# Side-chain chemistry at a nanobody interface with YbaQ

A site that mixes exposed hydrocarbon with polar groups poses a double problem: a binder must cover the greasy patches without burying hydrogen-bonding groups unpartnered. Here the target is the putative HTH-type transcriptional regulator YbaQ, whose site comprises helices and adjoining loops, and the binder is a nanobody.

Target sequence: MLMHNPPHPGEVLRELCLEPLGLTVTAAAEALGVSRKTLSAVLNGKAGISPEMAIRLSIAFDTSAESWMNQQSQYELWHAEQHRNELNVKKLVAA

Starting nanobody: QVQLVESGGGLVQAGGSLRLSCAASGSVSSIILMGWYRQAPGKQRELVATIHSTGETNYADSVKGRFTISRDNAKNTVYLQMNSLKPEDTAVYYCRHPVEELNLLVAYWGQGTQVTVSS

Predicted complex (target, then binder):
């Protein structure tokens, strides 16, 4: 089922992972093995979560990588759905 | 759905103690991190304390040395022992636990329990 107005995965990461553990962006980036610029882009909603980043997050925070990919997909689908009527798609119905 | 119920709030004089608890119930696959937040009137909600499934804790600077978080995994319950309470600790206290539900990382807020510390 499509979530209504889901947060960007970066917001989830900030609020549910970094802040509760008291982690700075610098410390989290070092633990994830990525640059601070890369992590900051995700946290600020400038970049999505790649499959590699999802795996890094799953190792660091003991979550599933699938949860991060699903969060990304829910965010993108919801925003695309807001423009559903602009897609000009014809229904392909066999009957 | 996960339901969170806070209890243990009340009115206490400065220097006193309270123990909050938060029980999680419902359909939940795992609870890796359990946390307490608070919101004073006219202020934004702030983190108070968290405890990870490994036992690692994190505290806001304003409560370090006075508050102790603990958890009972068998009961899916988190506790907050609040000692040496100050009037500035007055707030509604909420629990919030990130959980994986239907392959998503989500978090629910409890209903909140009022803590009032009089001078």
């Amino acid at each position: 089922m499509l979530m209504h107005n889901p947060p960007h995965p970066g917001e989830v990461l900030r609020e549910l992972c970094l802040e509760p553990l008291g982690l700075t962006v610098t410390a989290a980036a070092e633990a994830l093995g990525v640059s601070r610029k890369t992590l900051s882009a995700v946290l600020n909603g400038k970049a999505g979560i790649s499959p590699e980043m999802a795996i890094r997050l799953s190792i660091a925070f003991d979550t599933s990588a699938e949860s991060w990919m699903n969060q990304q997909s829910q965010y993108e689908l919801w925003h695309a759905e807001q423009h559903r009527n602009e897609l000009n798609v014809k229904k392909l119905v066999a009957a | 759905q996960v339901q969170l119920v806070e209890s243990g709030g009340g009115l206490v004089q400065a220097g006193g103690s309270l123990r909050l608890s938060c029980a999680a119930s419902g359909s939940v696959s795992s609870i890796i991190l359990m946390g307490w937040y608070r919101q004073a009137p006219g202020k934004q909600r702030e983190l108070v304390a968290t405890i990870h499934s490994t036992g690692e804790t994190n505290y806001a600077d304003s409560v370090k040395g006075r508050f102790t978080i603990s958890r009972d995994n068998a009961k899916n319950t988190v506790y907050l022992q609040m000692n040496s309470l100050k009037p500035e600790d007055t707030a509604v206290y909420y629990c919030r636990h990130p959980v994986e539900e239907l392959n998503l990382l989500v978090a629910y807020w409890g209903q909140g329990t009022q803590v009032t510390v009089s001078s």

Nothing here is measured in the laboratory: structures and binding effects alike are computed. Numbering runs sequentially along each chain rather than following an antibody scheme. Every swap is made in the nanobody, on the current lead, which is initially the starting sequence.

## Leu33Phe

Leu33 in CDR1 rests against the target's Pro20 and Leu21. Replacing it with phenylalanine is predicted to be harmless, and the lead stays. The ring touches target Leu16 and Pro20, apparently trading one hydrophobic contact for another.

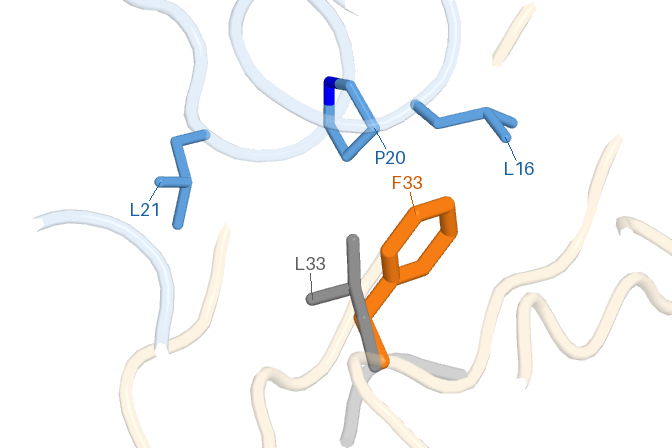
Leu33Phe beside target Leu16, Pro20 and Leu21, with the old side chain gray, the new one orange and target residues blue. Here and below, any dashes link polar atoms that lie close in one sampled model; some don't hold up in repeat predictions, and the text doesn't count them.

## Pro98Thr

Pro98 in CDR3 lies against target Leu16. Threonine here is expected to enhance affinity greatly, and this design becomes the current lead. Thr98 keeps the contact and adds a hydrogen bond to the Leu16 backbone, while the nanobody's His52 engages target Leu21 and Phe61. These gains may outweigh the losses, which include a salt bridge from nanobody Arg96 to target Glu15.

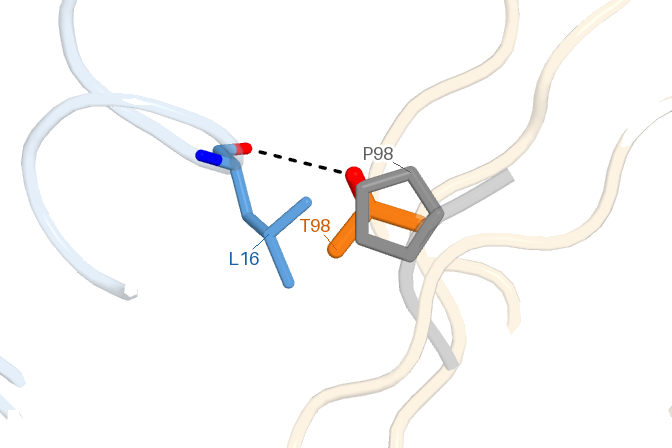
Pro98Thr with target Leu16.

## Arg96Ser/Leu102Ile

In CDR3, Arg96 now hydrogen-bonds to the backbone of target Glu15, and Leu102 grazes target Asn70. The paired swaps leave predicted affinity about the same and are not retained. Ser96 finds no lasting partner, Ile102 stays peripheral, and Thr98 loses its hydrogen bond. New contacts elsewhere may compensate.

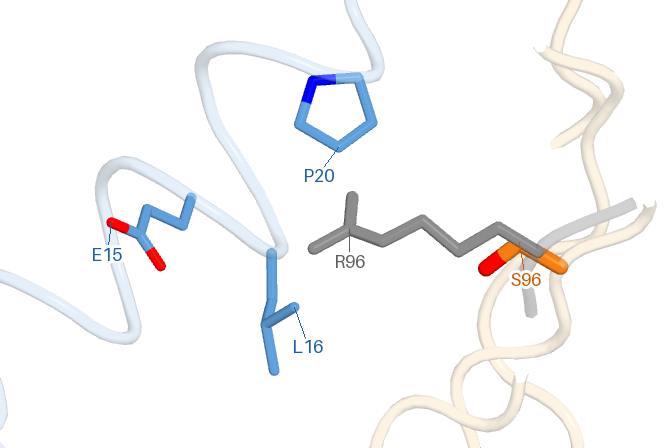
Arg96Ser near target Glu15, Leu16 and Pro20.

## Glu100Ser

Glu100 in CDR3 lies along target Thr63, Ser64 and Ser67, hydrogen-bonding to both serines and the Ser64 backbone. The serine design is a far poorer predicted binder. Ser100 makes no persistent contact, and CDR2 loses its hold on target Phe61 and Asp62. Serine is probably too short to replace a carboxylate that accepts hydrogen bonds from several donors.

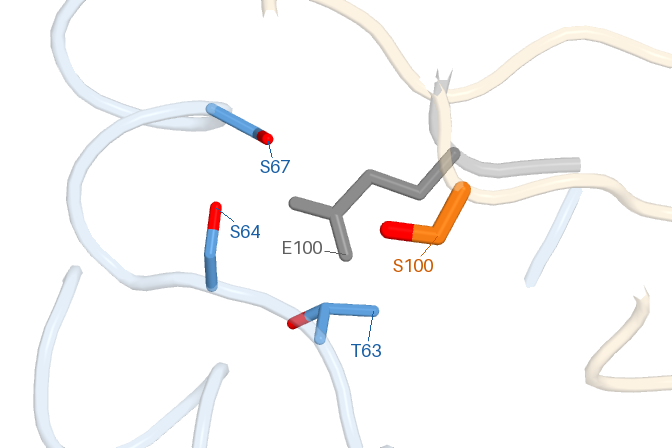
Glu100Ser with target Thr63, Ser64 and Ser67.

## Val106Pro

Val106 in CDR3 only brushes target Leu16. Proline is predicted to be very harmful. It makes no stable contact, and Arg96 and Thr98 lose their hydrogen bonds to the target backbone. Because proline restricts the main chain and lacks an amide hydrogen, distortion of the loop is a plausible cause.

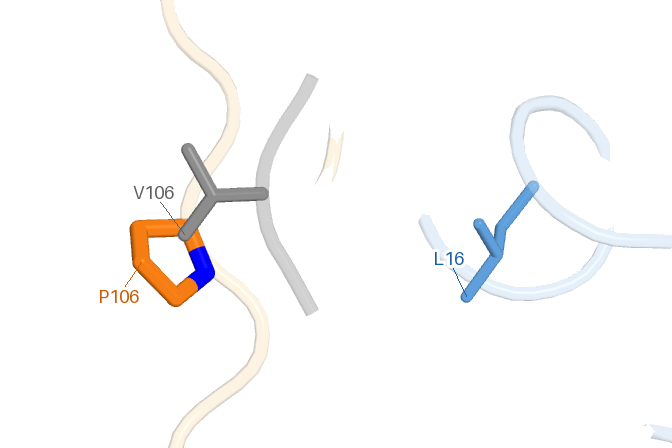
Val106Pro beside target Leu16.

## Leu33Ile/Leu104Ile

Leu33 meets target Pro20 and Leu21, while Leu104 in CDR3 touches target Met3, Asn70 and Gln71 and bonds through its backbone to Ser67. With isoleucine at both positions, the design is a better predicted binder and takes the lead. The partners are unchanged apart from the loss of Asn70, so contacts do not explain the gain, and this comparison cannot credit either swap.

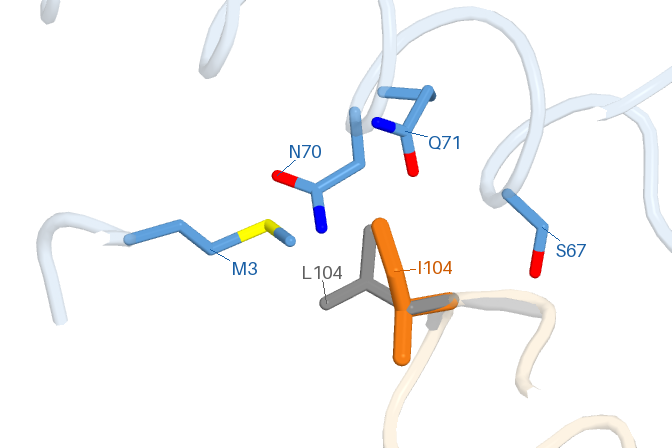
Leu104Ile among target Met3, Ser67, Asn70 and Gln71.

## Asn58Tyr

Asn58 in CDR2 hydrogen-bonds to the backbone of target Pro20 and touches Leu21. Tyrosine makes little difference to predicted binding and is not adopted. Its ring covers target Leu21 and Gly22, perhaps offsetting the hydrogen bond it gives up.

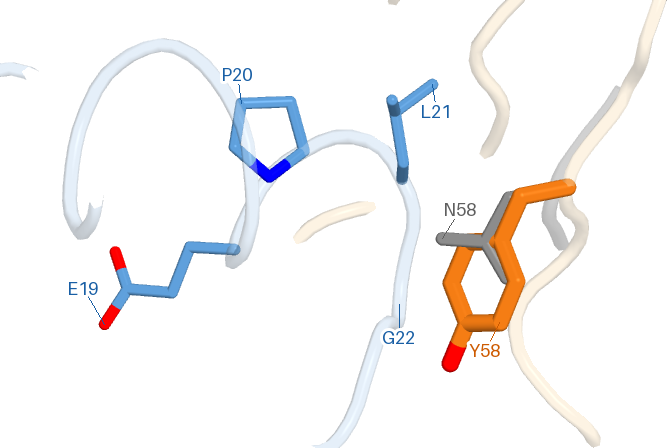
Asn58Tyr near target Glu19, Pro20, Leu21 and Gly22.

## Leu105Glu

Leu105 in CDR3 nestles against target Val12, Thr63 and Trp68. Glutamate is expected to reduce affinity sharply. The nanobody adopts a different pose, with Glu105 beside target Ser64 and Ser67. The original, largely hydrophobic pocket probably cannot repay the cost of stripping water from a charge.

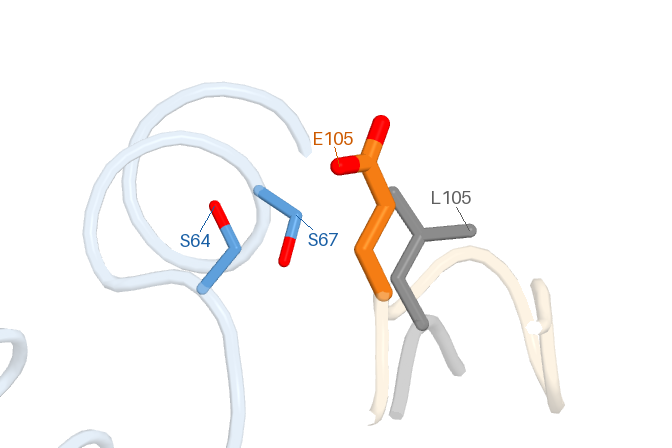
Leu105Glu with target Ser64 and Ser67, the old binder superimposed on the new pose.

## Leu105Tyr

The same leucine, seated against target Val12, Thr63 and Trp68, now becomes tyrosine. A far poorer predicted binder results. Tyr105 reaches target Thr63, Ser67 and Trp68 and hydrogen-bonds to the Ser64 backbone, but loses Val12. Nanobody Glu100 loses its own bond to that backbone, suggesting that the larger residue fits badly and competes with it.

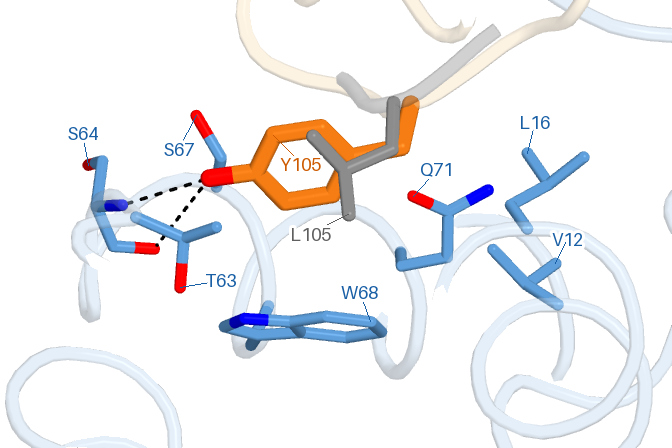
Leu105Tyr among target Val12, Leu16, Thr63, Ser64, Ser67, Trp68 and Gln71.

## Ile104Leu

Ile104 contacts target Met3 and Gln71, with a backbone hydrogen bond to Ser67. Restoring leucine is predicted to be harmless, and the lead keeps isoleucine. Contact with target Asn70 returns without evident benefit. This design isolates Leu33Ile, which therefore probably accounts for the earlier paired gain.

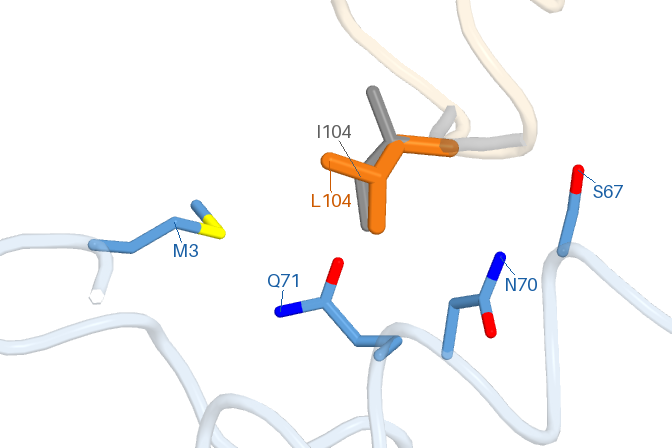
Ile104Leu with target Met3, Ser67, Asn70 and Gln71.

## Thr50Phe

Thr50 in CDR2 touches target Pro20 and hydrogen-bonds to its backbone. With phenylalanine, expected affinity hardly moves and the lead stands. Phe50 still meets Pro20, but the hydrogen bond disappears, as does Ile33's contact with that proline. The larger nonpolar surface may balance these losses.

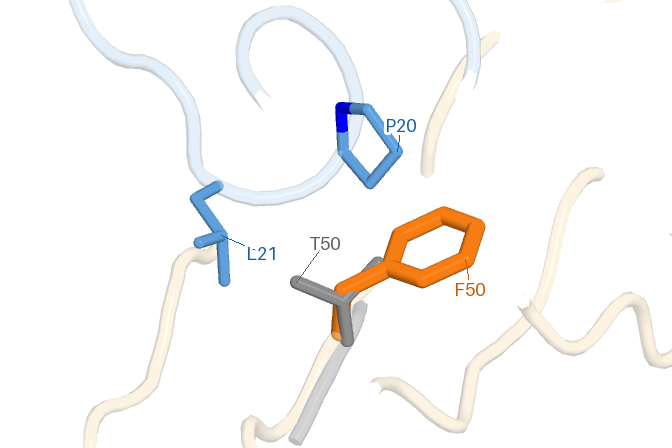
Thr50Phe beside target Pro20 and Leu21.

## Glu100Thr

Threonine replaces Glu100, the partner of target Thr63, Ser64 and Ser67. The swap is predicted to be severely harmful. Like serine, Thr100 holds no lasting contact, reinforcing the inference that a short hydroxyl side chain cannot do the carboxylate's work.

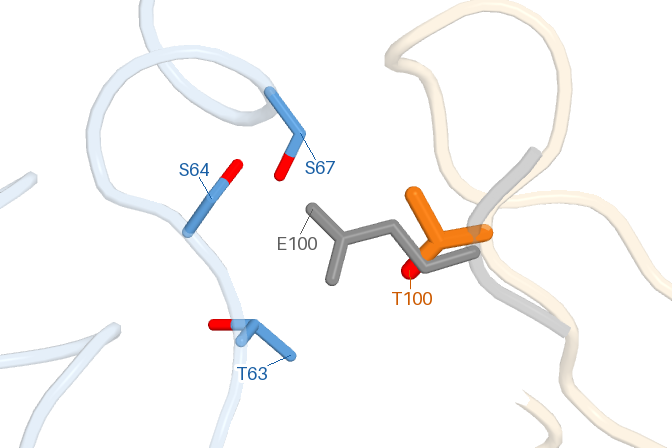
Glu100Thr with target Thr63, Ser64 and Ser67.

## Ile33Val/Glu100Asp

Both swaps shorten a side chain: Ile33 lies on target Pro20 and Leu21, and Glu100 spans target Thr63, Ser64 and Ser67. Together they are expected to reduce affinity. Val33 merely skims target Leu16 and Pro20, while Asp100 preserves the hydrogen bonds but loses glutamate's close packing. Either loss could be responsible.

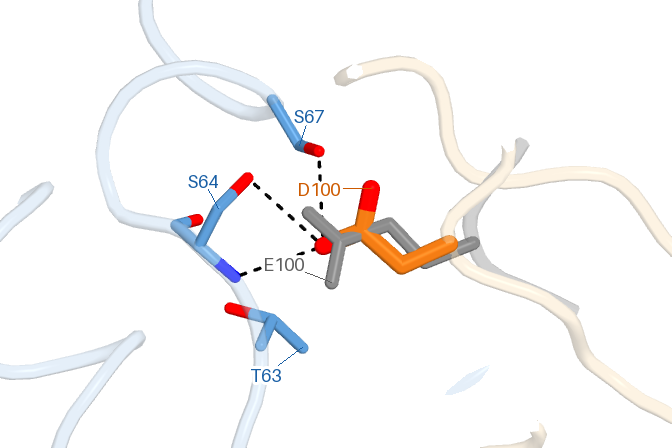
Glu100Asp with target Thr63, Ser64 and Ser67.

## Ser53Gly/Asn58Trp

In CDR2, Ser53 hydrogen-bonds to target Asp62, while Asn58 bonds to the target's Pro20 backbone and touches Leu21. This design is a much poorer predicted binder. Both hydrogen bonds vanish, and Trp58 lies over target Leu21 and Gly22. Tolerance of tyrosine at 58 casts suspicion on Gly53, but tryptophan is bulkier and the effects cannot be separated.

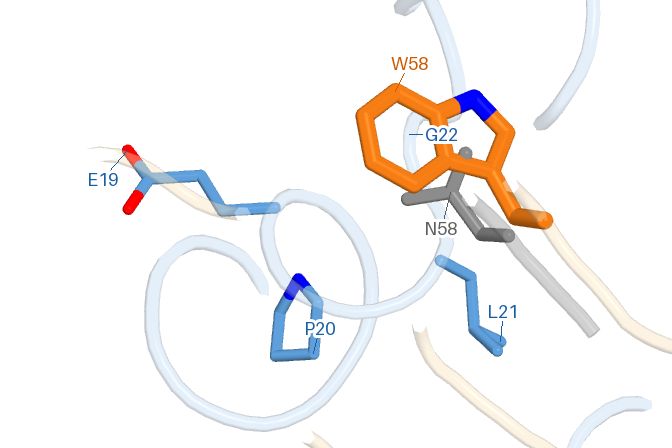
Asn58Trp near target Glu19, Pro20, Leu21 and Gly22.

## Glu56Tyr

Glu56 in CDR2 has no consistent partner on the target. Tyrosine is predicted to be helpful, and the design becomes the current lead. Its ring settles against target Leu21, probably covering hydrophobic surface that suits an aromatic group better than a carboxylate.

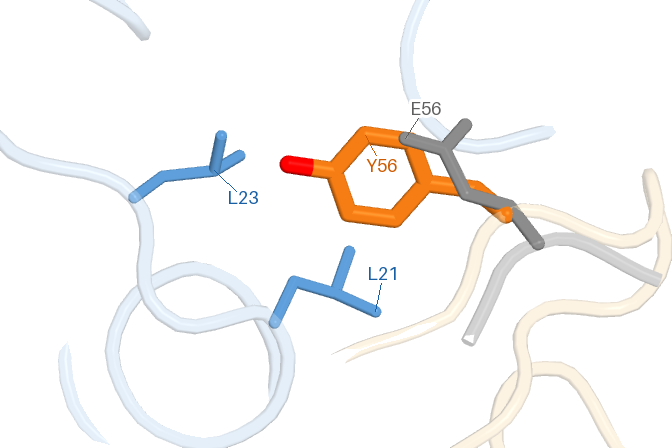
Glu56Tyr beside target Leu21 and Leu23.

## Thr50Asn/Thr98His

Thr50 and Thr98 touch target Pro20 and Leu16, respectively, each hydrogen-bonding to its partner's backbone. Swapping both is expected to reduce affinity greatly. The replacements keep those bonds, and His98 also reaches Pro20. However, nanobody Ile33 and Leu47 lose Pro20, and Arg96 loses its bond to target Glu15. Crowding is a possible cause, though neither swap can be singled out.

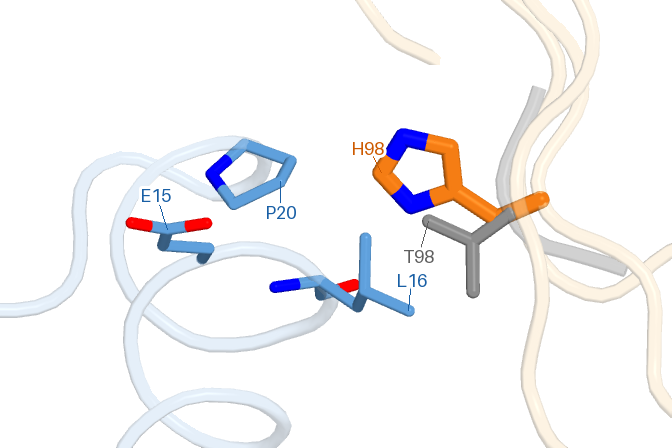
Thr98His near target Glu15, Leu16 and Pro20.

## Val106Ile

Val106 makes only glancing contact with target Leu16. Isoleucine is predicted to be harmless but is not carried forward. Its contact is equally marginal, consistent with a position where backbone geometry matters more than a little extra bulk.

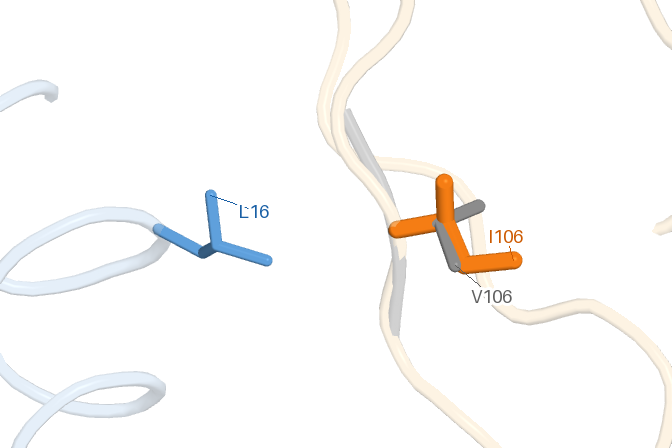
Val106Ile beside target Leu16.

## Leu105Tyr

With Tyr56 now present, tyrosine again replaces Leu105 against target Val12, Thr63 and Trp68. The design is a poorer predicted binder, by a smaller margin than before, and the lead stands. Tyr105 again loses Val12 and bonds to the target's Ser64 backbone at Glu100's expense, while Ser53 releases target Asp62. The repetition suggests a misfit local to this pocket.

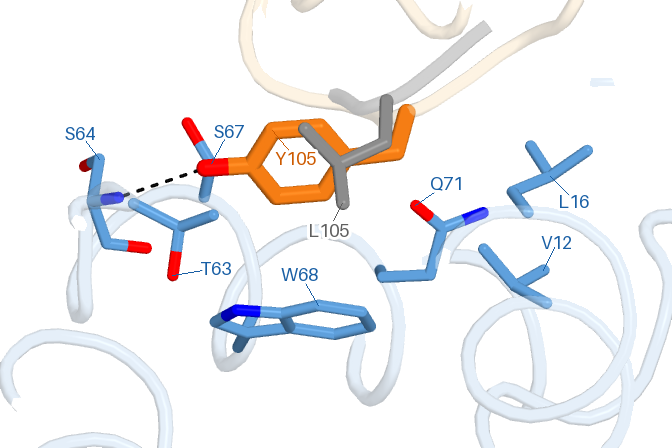
Leu105Tyr in the Tyr56 background, among target Val12, Leu16, Thr63, Ser64, Ser67, Trp68 and Gln71.

## What the predictions favor

The best design carries Leu33Ile/Glu56Tyr/Pro98Thr/Leu104Ile. It is a far better predicted binder than the starting nanobody, and its interface is modelled with confidence.

Final nanobody: QVQLVESGGGLVQAGGSLRLSCAASGSVSSIIIMGWYRQAPGKQRELVATIHSTGYTNYADSVKGRFTISRDNAKNTVYLQMNSLKPEDTAVYYCRHTVEELNILVAYWGQGTQVTVSS

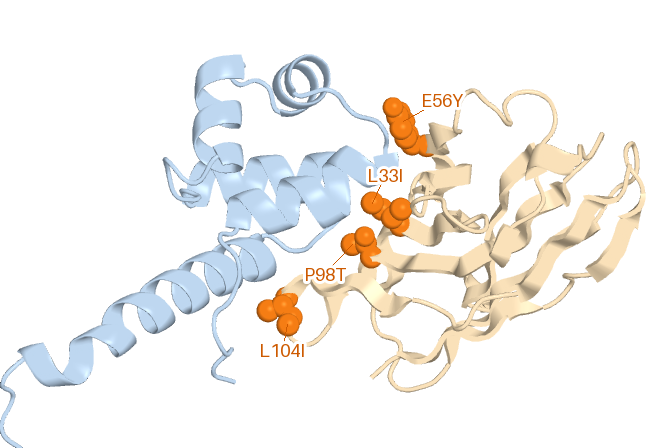
The final complex, with the target pale blue, the nanobody pale orange and side chains that differ from the start as orange spheres.

The predictions favor a CDR3 with threonine at 98 against target Leu16, glutamate at 100 reaching target Ser64 and Ser67, and leucine at 105 against target Val12, Thr63 and Trp68. Around the target's Pro20 and Leu21, they favor nonpolar cover from isoleucine at 33 and tyrosine at 56. Nanobody His52 and Ser53 add hydrogen bonds to the target's Phe61 backbone and Asp62, although neither is tested alone.

There is some latitude: the nanobody tolerates phenylalanine at 50, tyrosine at 58, and either leucine or isoleucine at 104. The swaps to avoid, on these predictions, are short hydroxyl side chains at 100, glutamate or tyrosine at 105, and proline at 106. A new contact appears to be worth little if making it disturbs those already in place.